The target was an Imm33-like domain-containing protein from Paraburkholderia.

Target sequence: MKNKSDTLEDLQKETCRKYDLSAIAPEGTVAVALDTIGKFPIYGERVALKDGEEVSWFFHCKSFFSKVDSYKSVQTEQLKDILPAASKFLGLPHGSGFVLDAEGNEQVWAIQNGAMGVRVQSHI

Starting minibinder sequence: MSAEERFEALMEIAREILRRQGLTELEVEVYLFYFNSLRRKYPDPEEAERKLREMVERLRRAQ

All the structures and binding outcomes here came from computation, and none was measured.

## Mutant 1: M55→Q

Let's begin in the binder's third helix, where M55→Q was predicted to bind better than the starting design. The methionine had no lasting contact with the target, while glutamine just grazed target G114. Elsewhere, binder N36 gained a hydrogen bond to the backbone of target F64. A polar amide may have suited the nearby target backbone better than a greasy side chain did. This mutant became the parent sequence, the one to beat.

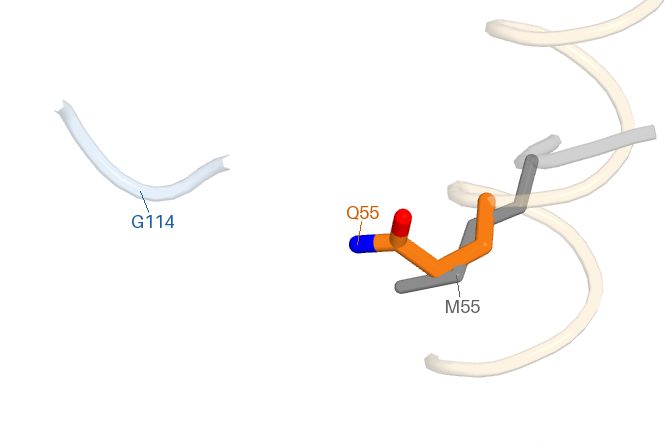
M55→Q beside target G114, with the old side chain in gray, the new one in orange and the target in blue. Only one of the repeated predictions is pictured each time, with dashes for its possible hydrogen bonds; the description keeps to bonds found in a majority of the models.

## Mutant 2: Y34→W

With Y34→W, in the second helix, predicted binding was weaker. Tyrosine had rested against target W109, I111 and M116, and tryptophan met the same hydrophobic patch. Perhaps the larger ring fitted it less comfortably, though the contacts alone didn't show why. Tyrosine stayed.

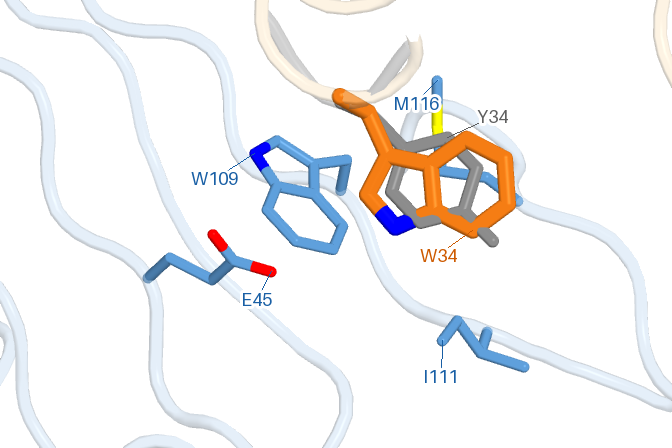
Y34→W among target E45, W109, I111 and M116.

## Mutant 3: Y34→S + R39→M

Under Y34→S + R39→M, both in the second helix, predicted affinity fell sharply. In the parent sequence, binder Y34 covered its hydrophobic patch and R39 only brushed target F65. The mutant could not be placed reliably on the target at all. Losing the aromatic ring was the likelier cause, but neither replacement was tested alone, and neither was kept.

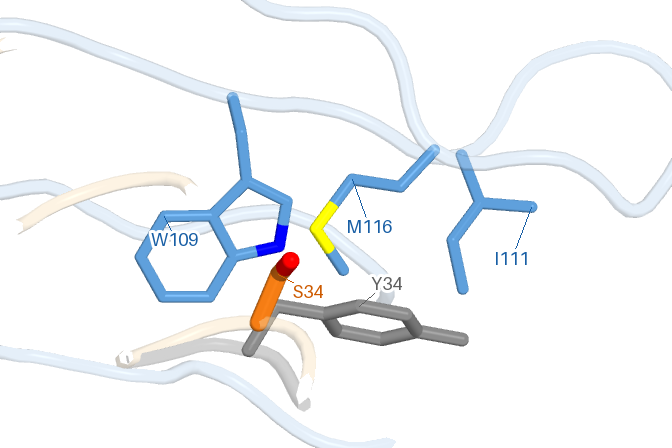
Y34→S with target W109, I111 and M116.

## Mutant 4: V30→A

V30→A, a turn earlier than binder Y34, was expected to be a far stronger binder. Valine had pressed against V99, Q107 and W109 on the target's strands. Alanine kept only Q107, while binder K41 gained a salt bridge to target E45.

How could touching less have helped? One reading is that the branched valine crowded the sheet, and alanine, which also favors helices, let the whole helix settle. The replacement joined M55→Q in the parent sequence.

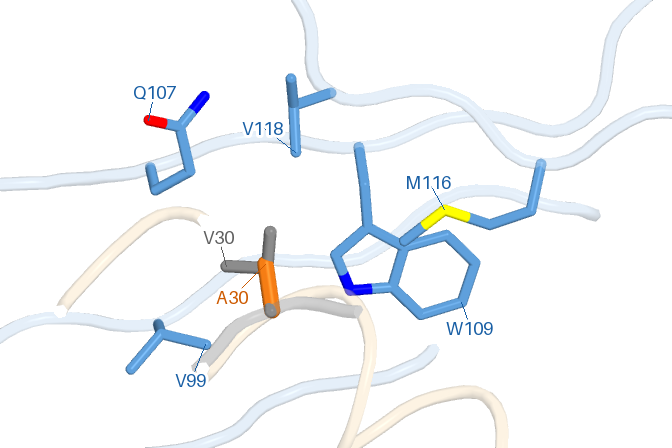
V30→A facing target V99, Q107, W109, M116 and V118.

## Mutant 5: Y31→H

Next door, Y31→H was inferior by the score. Tyrosine had stretched across target M116, G117 and V118, whereas histidine reached only M116. Binder F33 picked up target V99, and binder R40 lost target V68. The smaller, more polar ring probably made a poorer cover for this nonpolar stretch, and it was dropped.

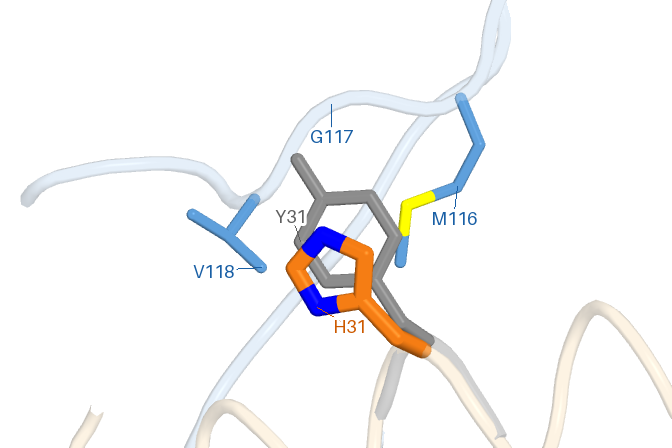
Y31→H alongside target M116, G117 and V118.

## Mutant 6: E29→D + R58→H

Predicted affinity rose with E29→D + R58→H, in the second and third helices. Aspartate preserved glutamate's hydrogen bond to target Y43 and also nestled against that residue. Histidine gave up arginine's hydrogen bond to the backbone of target G114 and leaned on A115 instead. Binder K41 also reached target V47.

The shorter acid may have made a snugger fit, but we can't divide the credit between the replacements. Both entered the parent sequence.

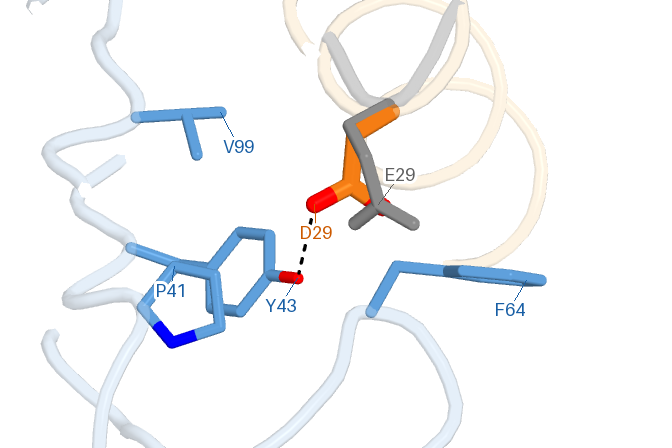
E29→D near target P41, Y43, F64 and V99.

## Mutant 7: L26→I

L26→I, near the start of the second helix, left predicted binding about the same. Isoleucine retained leucine's contacts with target V99, N105, E106 and Q107, and added D101. The site apparently accepted either hydrophobic shape, and the extra contact brought no clear benefit. The parent sequence kept leucine.

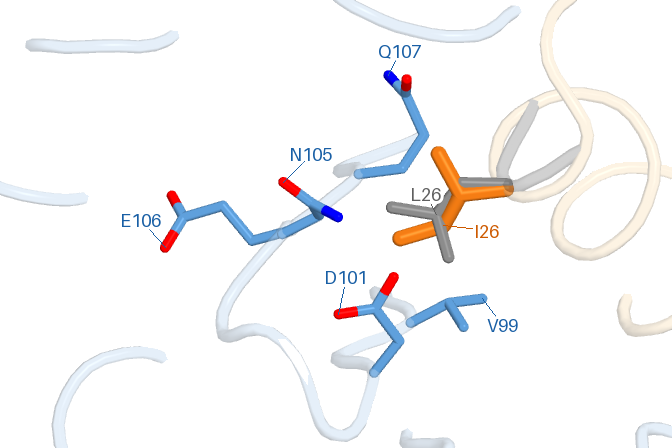
L26→I surrounded by target V99, D101, N105, E106 and Q107.

## Mutant 8: D29→G + Y34→W

The pair D29→G + Y34→W was predicted to bind far worse. Glycine lost the hydrogen bond to target Y43 and merely skimmed Y43, F64 and V99, while tryptophan stayed on tyrosine's patch. Binder A30 gained contact with target W109, but binder Q55 lost a hydrogen bond that it had by then formed to the backbone of target M116. This mutant alone couldn't tell us which replacement mattered, and both were discarded.

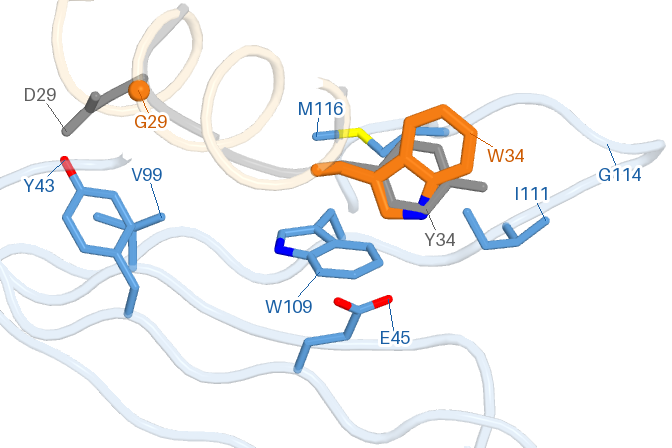
D29→G + Y34→W with target residues including Y43, V99, W109, I111 and M116.

## Mutant 9: Y34→W

Y34→W by itself, now on the updated parent sequence, made predicted binding much weaker. The ring still met target W109, I111 and M116, so look farther afield. Binder E27 lost target V118, binder K41 lost target V47, and binder Q55 lost its hydrogen bond to target M116. Those scattered losses suggested that the extra bulk nudged the binder out of position. Tyrosine was retained.

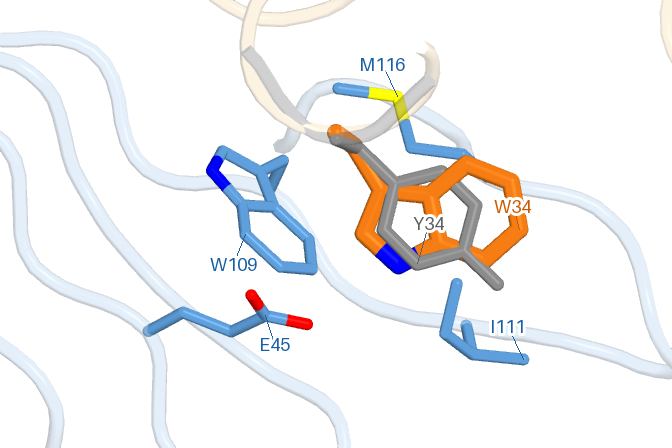
Y34→W against target E45, W109, I111 and M116.

## Mutant 10: Y31→H + Y34→W

Replacing both tyrosines, Y31→H + Y34→W, gave a mutant far inferior by the score. Histidine held only target V118, while tryptophan kept the usual partners. Binder Q55 lost its hydrogen bonds to the target backbone at G114 and M116, and binder K41 left target V47. New contacts from binder R15 to target F65 and binder F33 to target V99 evidently didn't compensate, and the parent sequence stood.

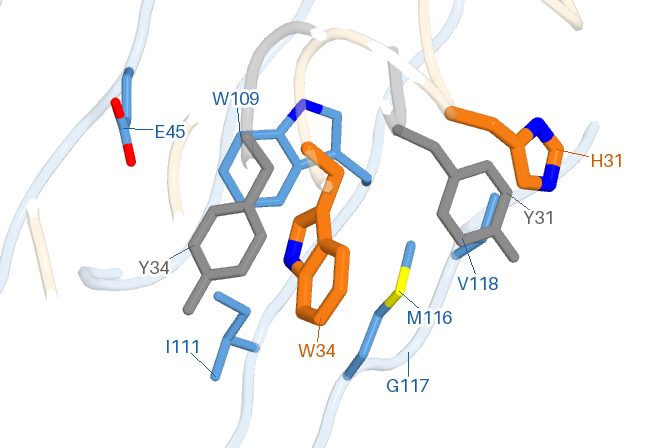
Y31→H + Y34→W with target E45, W109, I111, M116, G117 and V118.

## Mutant 11: T24→S + Y31→H

T24→S + Y31→H was expected to be a much weaker binder. Binder position 24 lay in the loop before the second helix, where neither threonine nor serine made a persistent target contact. Histidine touched target M116 and V118 but missed G117. That pointed toward the ring replacement, although an effect on the loop remained possible. Neither was carried forward.

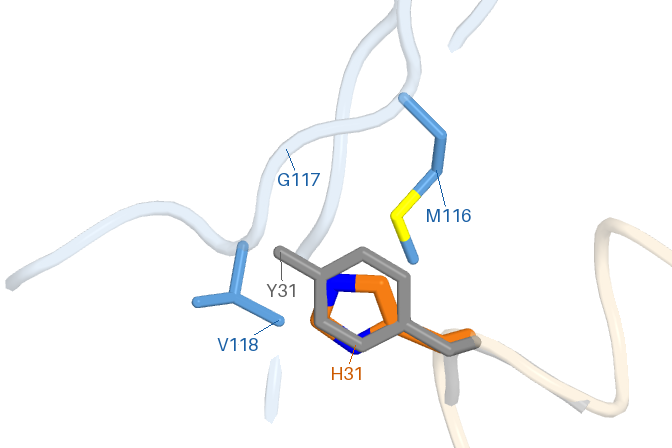
Y31→H next to target M116, G117 and V118.

## Mutant 12: Y31→H

When Y31→H was made alone on this parent sequence, predicted affinity fell steeply. Histidine again kept target M116 and V118 without G117, and binder F33 gained target F64. So a large loss needed no change in the loop. As in mutant 5, tyrosine's longer reach seemed to matter, and it stayed.

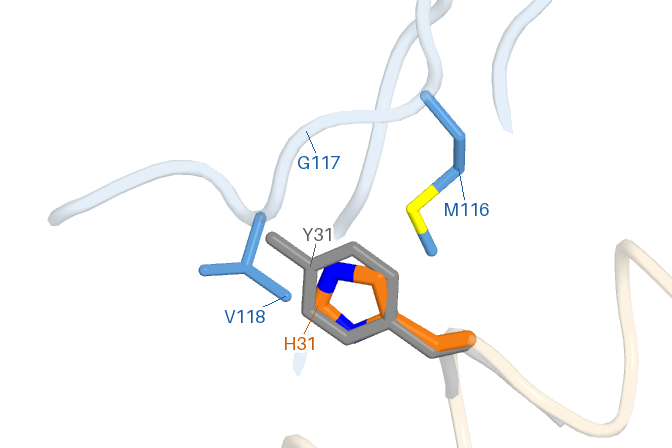
Y31→H and the target segment M116, G117 and V118.

## Mutant 13: D29→G + Y31→H

D29→G + Y31→H was predicted to bind worse. Glycine gave up the hydrogen bond to target Y43, and histidine held only target M116. Contacts shifted widely: binder E4 formed a salt bridge with target K67, for example, while binder F33 traded target W109 for F65. The penalty was milder than for Y31→H alone, which the contacts didn't clearly explain. The pair was set aside.

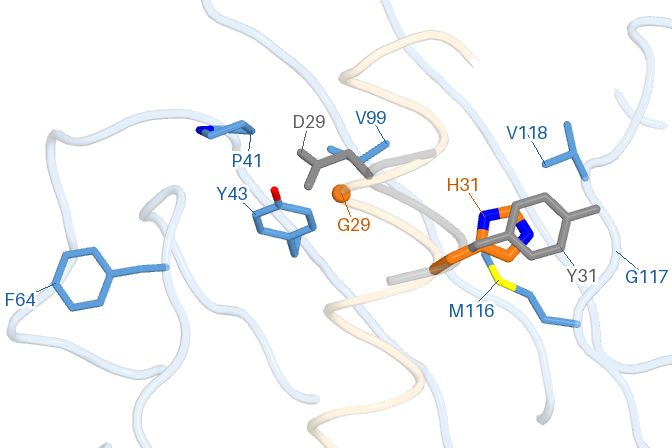
D29→G + Y31→H with target residues including Y43, F64, M116 and V118.

## Mutant 14: T24→S + D29→G

For T24→S + D29→G, predicted binding was far weaker. The loop residue still had no stable target partner, and glycine made only glancing contact with target Y43 and V99. Binder A30 and F33 gained target W109 and F64, respectively, while binder K41 lost target V47. The missing aspartate was the natural suspect, though this pair didn't isolate it. The parent sequence was unchanged.

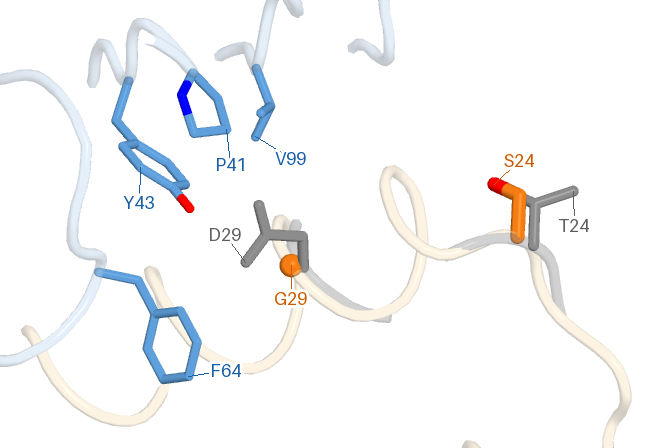
T24→S + D29→G, shown with target P41, Y43, F64 and V99.

## Mutant 15: E8→D

Over in the first helix, E8→D was inferior by the score. Neither acid engaged the target consistently, yet binder K41 lost target V47 and binder F33 gained target F64. Aspartate is a poorer helix former than glutamate, so with no target contact to offset that cost, it may have unsettled the fold. Glutamate remained.

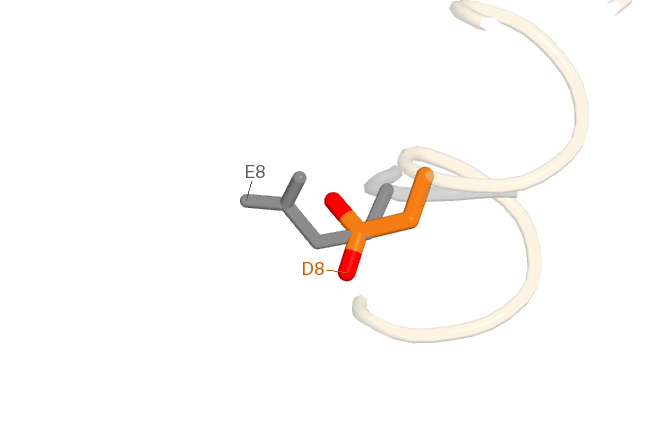
E8→D, with no target residue near enough to be drawn.

## Mutant 16: D29→G

D29→G on its own was predicted to bind much worse. Aspartate's hydrogen bond and close fit with target Y43 gave way to faint contacts with Y43, F64 and V99, although binder A30 gained target W109. Glycine probably cost both a polar anchor and some helix rigidity. Here the large penalty belonged to this replacement alone, and aspartate stayed.

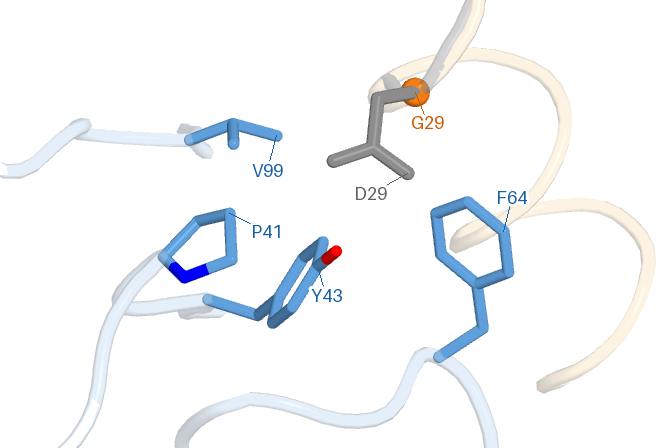
D29→G beside target P41, Y43, F64 and V99.

## Mutant 17: E8→D + Y34→W

With E8→D + Y34→W, predicted affinity fell a long way. Binder position 8 still lacked a regular target contact, and tryptophan occupied the familiar patch. However, binder D29 lost its close fit with target Y43, binder F33 lost target G44, and binder S37 lost a hydrogen bond to target E45. This again fitted the idea of a bulky ring disturbing its neighbors, though E8→D may have contributed. Neither was kept.

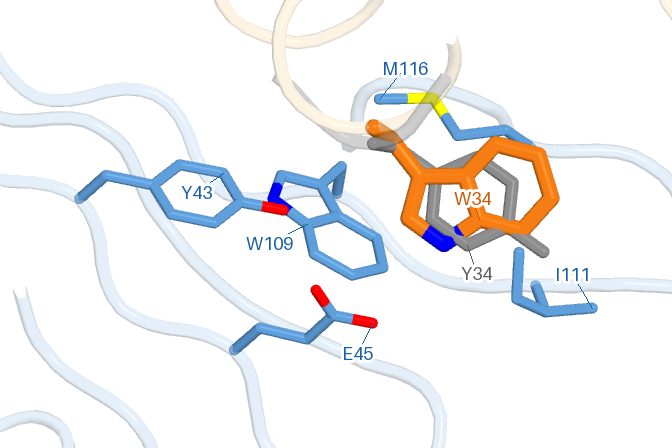
Y34→W amid target Y43, E45, W109, I111 and M116.

## What the predictions favored

The best design overall was mutant 6, carrying E29→D + V30→A + M55→Q + R58→H. It was predicted to bind far better than the start, with a confidently modelled interface.

Final sequence: MSAEERFEALMEIAREILRRQGLTELEVDAYLFYFNSLRRKYPDPEEAERKLREQVEHLRRAQ

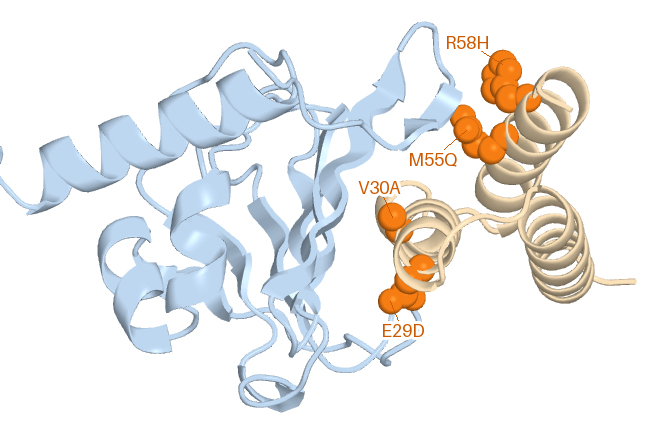
The final complex, with the target in pale blue, the binder in pale orange and the side chains that differ from the start as orange spheres.

So what did this target want? The predictions favored a helix lying against its strands, with a small alanine at binder position 30 and tyrosines at 31 and 34. The first tyrosine covered target M116 through V118, and the second covered target W109, I111 and M116. Binder position 29 did best with an acid hydrogen-bonded to target Y43, while binder position 26 took leucine or isoleucine.

In the third helix, the predictions favored glutamine at 55, ultimately hydrogen-bonded to the target backbone. Binder H58 was favored together with D29 and never assessed alone. The modelled interface also drew on positions that were never varied: binder M11, L32 and N36 around target F64, the aromatic binder F33 against target Y43, H60 and W109, and binder S37, R40 and K41 in polar contact with target E45.

The predictions argued against tryptophan at binder position 34, histidine at 31, glycine at 29, valine at 30 and the pair Y34→S + R39→M. They also disfavored aspartate at 8, even though it sat away from the interface.